# Mutating an antibody Fv against Plasmodium falciparum ALBA3

An arginine on a helix of ALBA3, an endonuclease from Plasmodium falciparum, meets the starting antibody in two ways: it pairs with an aspartate and lies against a tryptophan. The site also includes other basic residues and hydrophobic side chains on the strands. All structures and outcomes here are model predictions, and none has been measured.

Target sequence: MASTEEVSQERSENSIQVSMTKKPTFYARIGKRMFTGNEEKNPFDEVIITGLGNATKIAIGAASIMEKEDIGQIVKVQTAYFSSDRINRRIPKITIVLKKHPDFVAN

Starting Fv: VH: QVQLVQSGAEVKKPGSSVKVSCKASGGTFVDYDYNWVRQAPGQGLEWMGGIDPFDDYTNYAQKFQGRVTITADKSTSTAYMELSSLRSEDTAVYYCARSLDWYYTVLHVMEVWGQGTTVTVSS VL: QSVLTQPPSASGTPGQRVTISCSGSSSNVGLYRMNWYQQLPGTAPKLLIYDNNKRPSGVPDRFSGSKSGTSASLAISGLQSEDEADYYCAADENDAGELVFGGGIKLTVL

This is the structural model for those sequences.
């Protein structure tokens, strides 16, 4: 059964796919905002950071910053290969799950 | 109501520089990225680079590295793009664009666009 | 020479459904969600679709996007004369750390 793009979007609302176009600090700020919430969205209890290929270092950096600054705690790190039937190679993927730090303070 | 208002058209000689301004109103300036995209006559869109005004981090397309400088002034909520060593092929409309709010996506998405600034490079 | 490839033109008649394509690679379209911009003649680009298939406020639901592998598509149903414009796909490029555009496709409404 192929999943719909709308189902994927709902499951990725607390998900940050990082890229090489931004610094780890940028994504750490986004993770903090996800734990804080706003008028339109309730705070998330977990944040998921993913990185593909060269961007795996950005994902690691963002998660590390969030833990160092008491924003989140890493509860799962998973590595895998992403592949597609149109791409004749395996692309490294990292998935990092953080829960809100017990001492988290929304500034 | 978010607006990006750019400086006016410029006519430049080859070898000179141009600096285009982009004044943002509405929203919190440092919460968004500001990007510069150009379009030569009859051609497509070409990303030049962008800036995160929060920490002044810049990212430049390799094609323009060494010739382009993008800056931001937080006190006036204004982004700037300066292109040096101008050539005739730099004749284009230069757009600034502001990112979409993080709430909707974290990838490079340009939601709000300035009106464009025509730069003509001729002798 | 754009990183993302689009055919240079497409056409349709009012009321038809038209599909506009965009081809990339495993370092851009294959990894990242696609965005689409509409540019009416003489105007700045306008965000039309983001994150493959999401519409900003004010964009009618007759515009839809999809992605499969390293290719993306923009579909326009119920084609109207005001849809005559240039359409650009865009994505992050992971190897270069840049934003990349397609070459643009001119849609003519006959």

Numbering runs sequentially along each chain, without an antibody numbering scheme. Each step mutates the parent, the best design so far.

## Step 1: heavy-chain D52F and light-chain D95S

With heavy-chain D52F and light-chain D95S, the design scores below the parent. Heavy-chain D52 forms a salt bridge with target R29, whereas phenylalanine rests against target F26 and R29. The light-chain serine gives up a marginal contact with target N54. Lost charge pairing is the likelier cause, though the mutations are not separated.

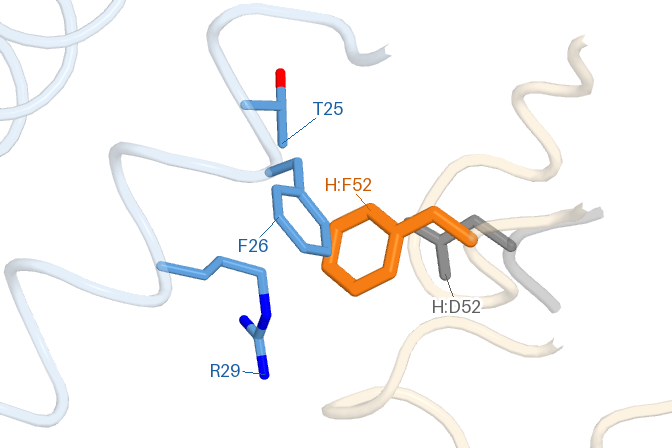
Heavy-chain D52F beside target F26 and R29, with the old side chain gray, the new one orange and target residues blue. These views use one predicted model apiece and draw its polar contacts as dashes; the text follows the consensus of the predictions, so the two can differ.

## Step 2: heavy-chain Y103D and light-chain N94I

Heavy-chain Y103D and light-chain N94I make the Fv far less likely to bind, by the model. In the parent, the tyrosine lies against target N38 and K41, and the asparagine hydrogen-bonds to the backbone of target L52. The mutant cannot be placed reliably, so its contacts are unknown. Losing either the ring or the amide could be responsible.

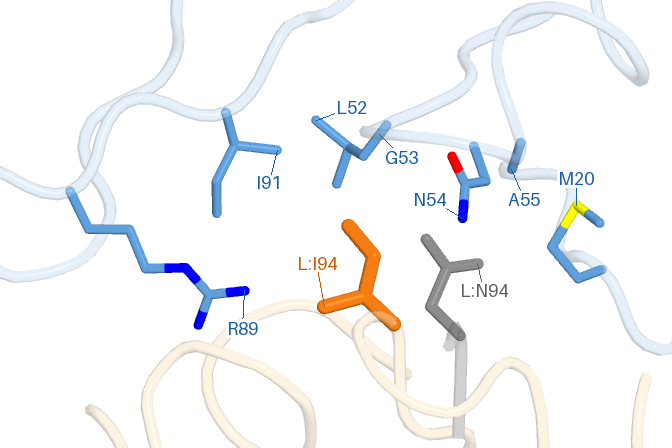
Light-chain N94I with target M20, L52 and N54.

## Step 3: heavy-chain F54G

The modelled interface deteriorates with heavy-chain F54G. Phenylalanine covers target R29, which glycine hardly reaches. Aromatic rings suit the long side chain and flat tip of arginine, and new backbone hydrogen bonds nearby apparently do not make up for the loss.

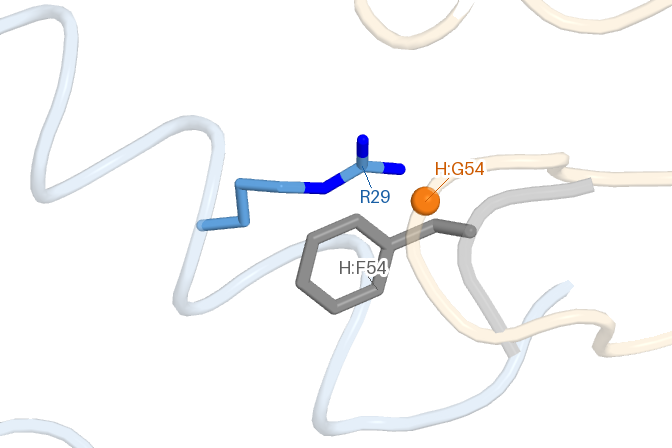
Heavy-chain F54G next to target R29.

## Step 4: heavy-chain Y104F

Heavy-chain Y104F scores about level with the parent and is not kept. A faint contact with target E40 disappears and the pose shifts. Heavy-chain D33 and D52 reach target F26, while heavy-chain V106 leaves target I16, Y27 and I30. These gains and losses may cancel.

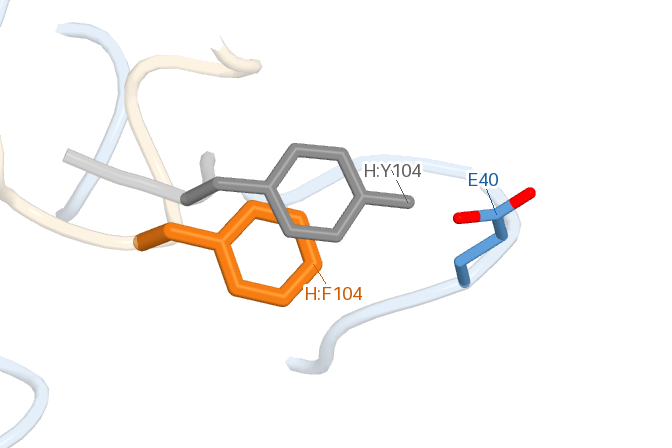
Heavy-chain Y104F near target E40.

## Step 5: heavy-chain V106M and light-chain S26D

Together, heavy-chain V106M and light-chain S26D score slightly below the parent. Methionine keeps valine's contacts with target I16 and I30 but loses Y27. Aspartate turns serine's hydrogen bond to target R89 into a salt bridge, while the bridge from heavy-chain D55 to target K23 breaks. These mixed changes point to no single cause.

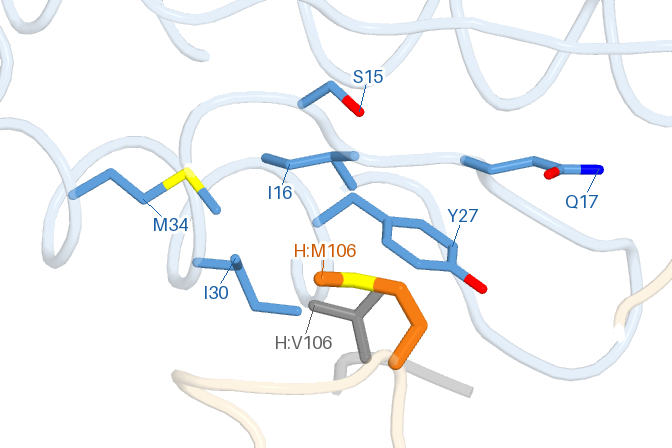
Heavy-chain V106M among target I16, Y27 and I30.

## Step 6: light-chain G97Q

By the model, light-chain G97Q leaves the Fv less likely to bind. Glycine only brushes target M20 and T21, whereas glutamine settles against M20. Elsewhere, light-chain L31 loses its backbone hydrogen bond to target Q17, so accommodating glutamine may disturb how the light chain sits.

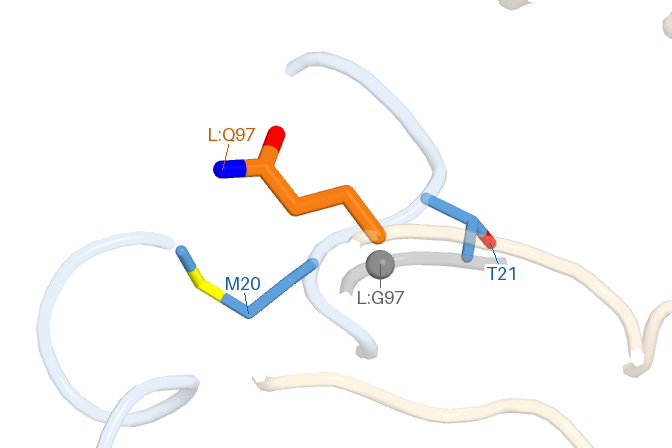
Light-chain G97Q with target M20 and T21.

## Step 7: heavy-chain F54G and W102Q

Combining heavy-chain F54G and W102Q gives a design that scores below the parent. Glycine loses the ring's contact with target R29. The tryptophan lies across target I30, R33 and M34, while glutamine, in a shifted pose, hydrogen-bonds to target K22 and touches F26. F54G is unfavorable alone, so the share due to W102Q is unclear.

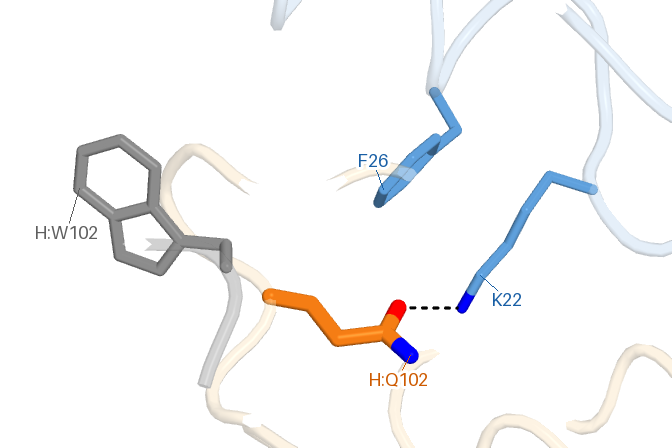
Heavy-chain W102Q near target K22 and F26, with the old binder laid onto the new pose.

## Step 8: heavy-chain Y57D

With heavy-chain Y57D the modelled interface improves, and this design becomes the parent. Tyrosine simply leans on target K23. Aspartate keeps that contact and takes over the salt bridge from heavy-chain D55, perhaps because it is better placed to meet the lysine. Light-chain N94 also gains a hydrogen bond to the backbone of target M20.

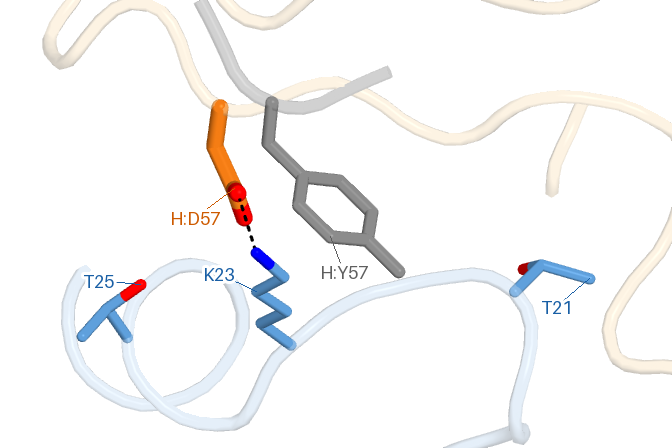
Heavy-chain Y57D beside target T21, K23 and T25.

## Step 9: heavy-chain D57Q and light-chain G30V

Heavy-chain D57Q with light-chain G30V leaves the modelled interface about as good as before, and the parent stays. Glutamine still touches target K23 but trades the salt bridge for a hydrogen bond to target T25. Valine makes firmer contact than glycine with target F82 and I87 and adds R86, possibly offsetting the lost charge pair.

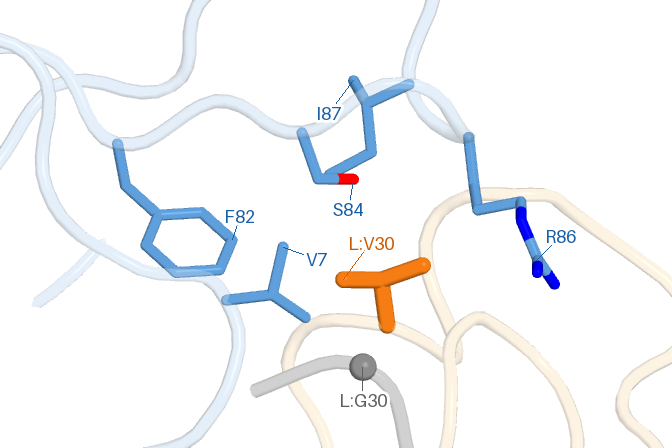
Light-chain G30V with target F82, R86 and I87.

## Step 10: heavy-chain D33Q and W102Q

The Fv carrying heavy-chain D33Q and W102Q is less likely to bind, by the model. Aspartate's salt bridge to target K22 becomes a hydrogen bond, and tryptophan's broad packing gives way to hydrogen bonds with target R29 and R33. Neutral amides seem poor substitutes for the charge, the ring or both.

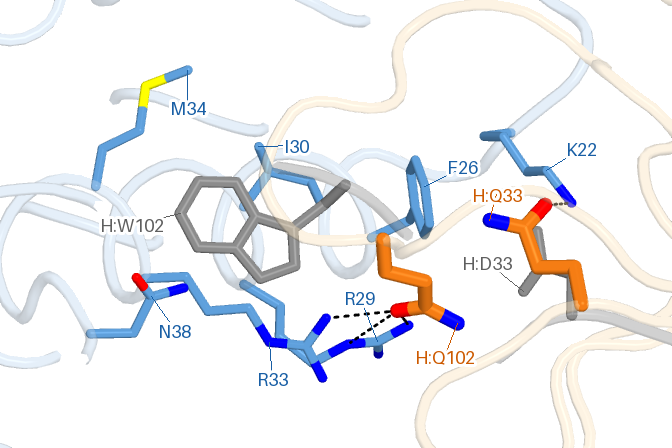
Heavy-chain W102Q and D33Q with target K22, F26, R29 and R33.

## Step 11: light-chain L31M and G97Y

Light-chain L31M and G97Y roughly tie with the parent, so neither is retained. Methionine preserves leucine's backbone hydrogen bond to target Q17 and its contacts with target L52 and I91, but loses F82. Tyrosine reaches target M20, as glutamine does in step 6, and in neither case does that contact bring a net gain.

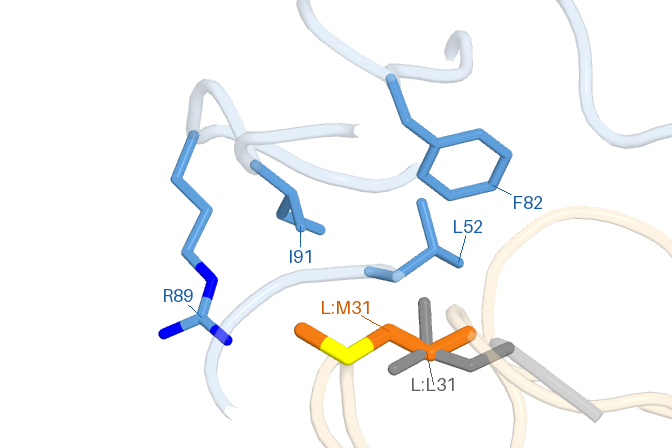
Light-chain L31M among target L52, F82 and I91.

## Step 12: heavy-chain V106P and light-chain D92E

Heavy-chain V106P and light-chain D92E score above the parent, and both carry forward. Proline touches target R11 and M34 in place of valine's I16 and I30. Glutamate preserves aspartate's hydrogen bonds to target S19 and T21. A salt bridge also appears between heavy-chain D101 and target R33. Proline may reshape CDR-H3 favorably, but neither mutation is tested alone.

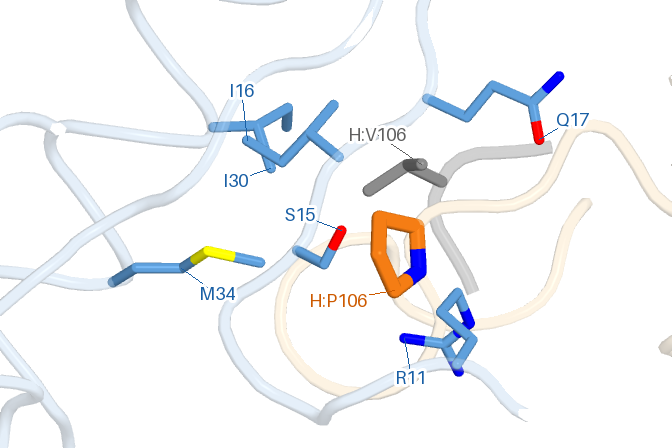
Heavy-chain V106P with target R11, I16, I30 and M34.

## Step 13: heavy-chain Y103V and light-chain R33N

After heavy-chain Y103V and light-chain R33N, the modelled interface deteriorates sharply. The parent's tyrosine spans target R33, M34, G37, N38 and K41, of which valine reaches only K41. Light-chain R33 hydrogen-bonds to the backbone of target Q9 and lies along target R11, while asparagine merely grazes R11. The salt bridges from heavy-chain D57 and D101 also vanish. Taken with step 2, this suggests that the tyrosine matters, although both steps include a second mutation.

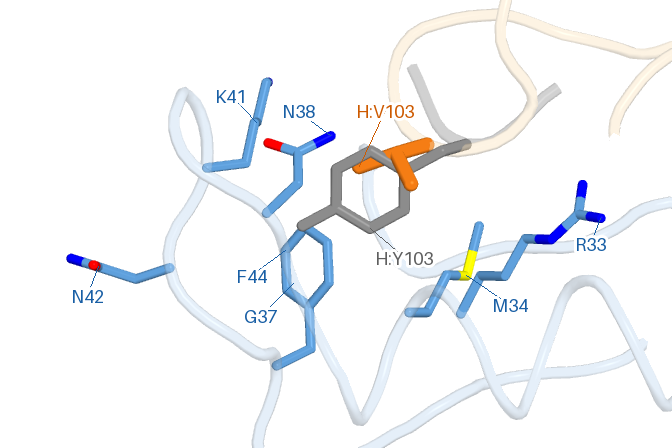
Heavy-chain Y103V with target R33, M34, N38 and K41.

## Step 14: heavy-chain T105Y and L107W

Heavy-chain T105Y and L107W make the Fv more likely to bind, by the model, and both are kept. The old side chains only skim target R11. The new tyrosine remains peripheral, near target R33, but tryptophan covers target I16 and I30, the patch vacated in step 12. Burying those isoleucines plausibly explains the gain, though the pair is not separated. Heavy-chain W102 also picks up contacts with target R29 and R33.

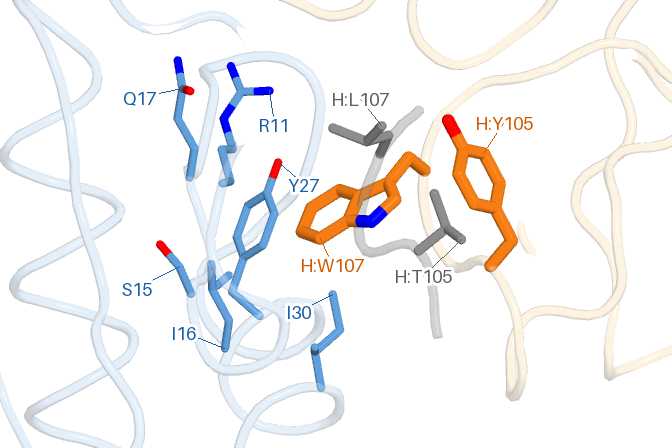
Heavy-chain L107W and T105Y with target R11, I16, Y27 and I30.

## The resulting Fv

The best design comes from step 14 and scores far above the start, with a confidently predicted interface. It carries heavy-chain Y57D, T105Y, V106P and L107W, plus light-chain D92E.

Final Fv: VH: QVQLVQSGAEVKKPGSSVKVSCKASGGTFVDYDYNWVRQAPGQGLEWMGGIDPFDDDTNYAQKFQGRVTITADKSTSTAYMELSSLRSEDTAVYYCARSLDWYYYPWHVMEVWGQGTTVTVSS VL: QSVLTQPPSASGTPGQRVTISCSGSSSNVGLYRMNWYQQLPGTAPKLLIYDNNKRPSGVPDRFSGSKSGTSASLAISGLQSEDEADYYCAAEENDAGELVFGGGIKLTVL

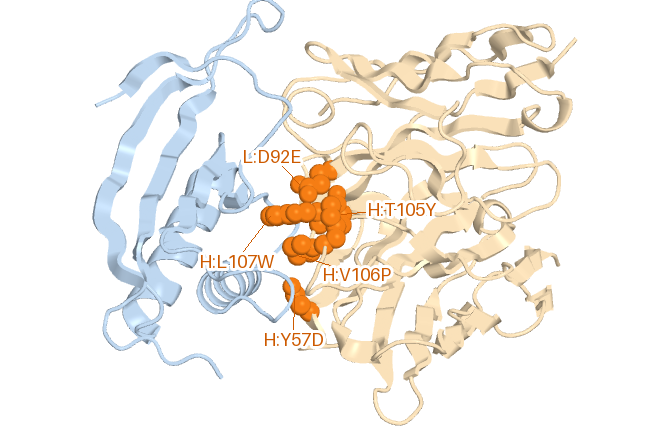
The whole final complex, with the target pale blue, the binder pale orange and side chains that differ from the start as orange spheres.

## What ALBA3 wants from a binder

The predictions favor acidic side chains facing the target's basic ones: heavy-chain D33, D52 and D57 pair with target K22, R29 and K23, respectively. They also favor large aromatics along the helix. Heavy-chain F54 covers target R29, heavy-chain W102 spans target F26, R29, I30 and R33, and heavy-chain Y103 meets target R33 and N38. Heavy-chain W107, next to P106, fills the hydrophobic patch at target I16 and I30.

On the light chain, the favored design places hydrophobic L31 against target L52 and F82. Polar light-chain S26, E92 and N94 hydrogen-bond to target R89, S19 and N54, respectively.

The predictions argue against shrinking heavy-chain F54, W102 or Y103, or neutralizing heavy-chain D33 or D52, although only F54 is tested alone. Added bulk at light-chain G97 brings no predicted benefit, and new hydrogen bonds do not appear to repay the loss of those aromatic contacts.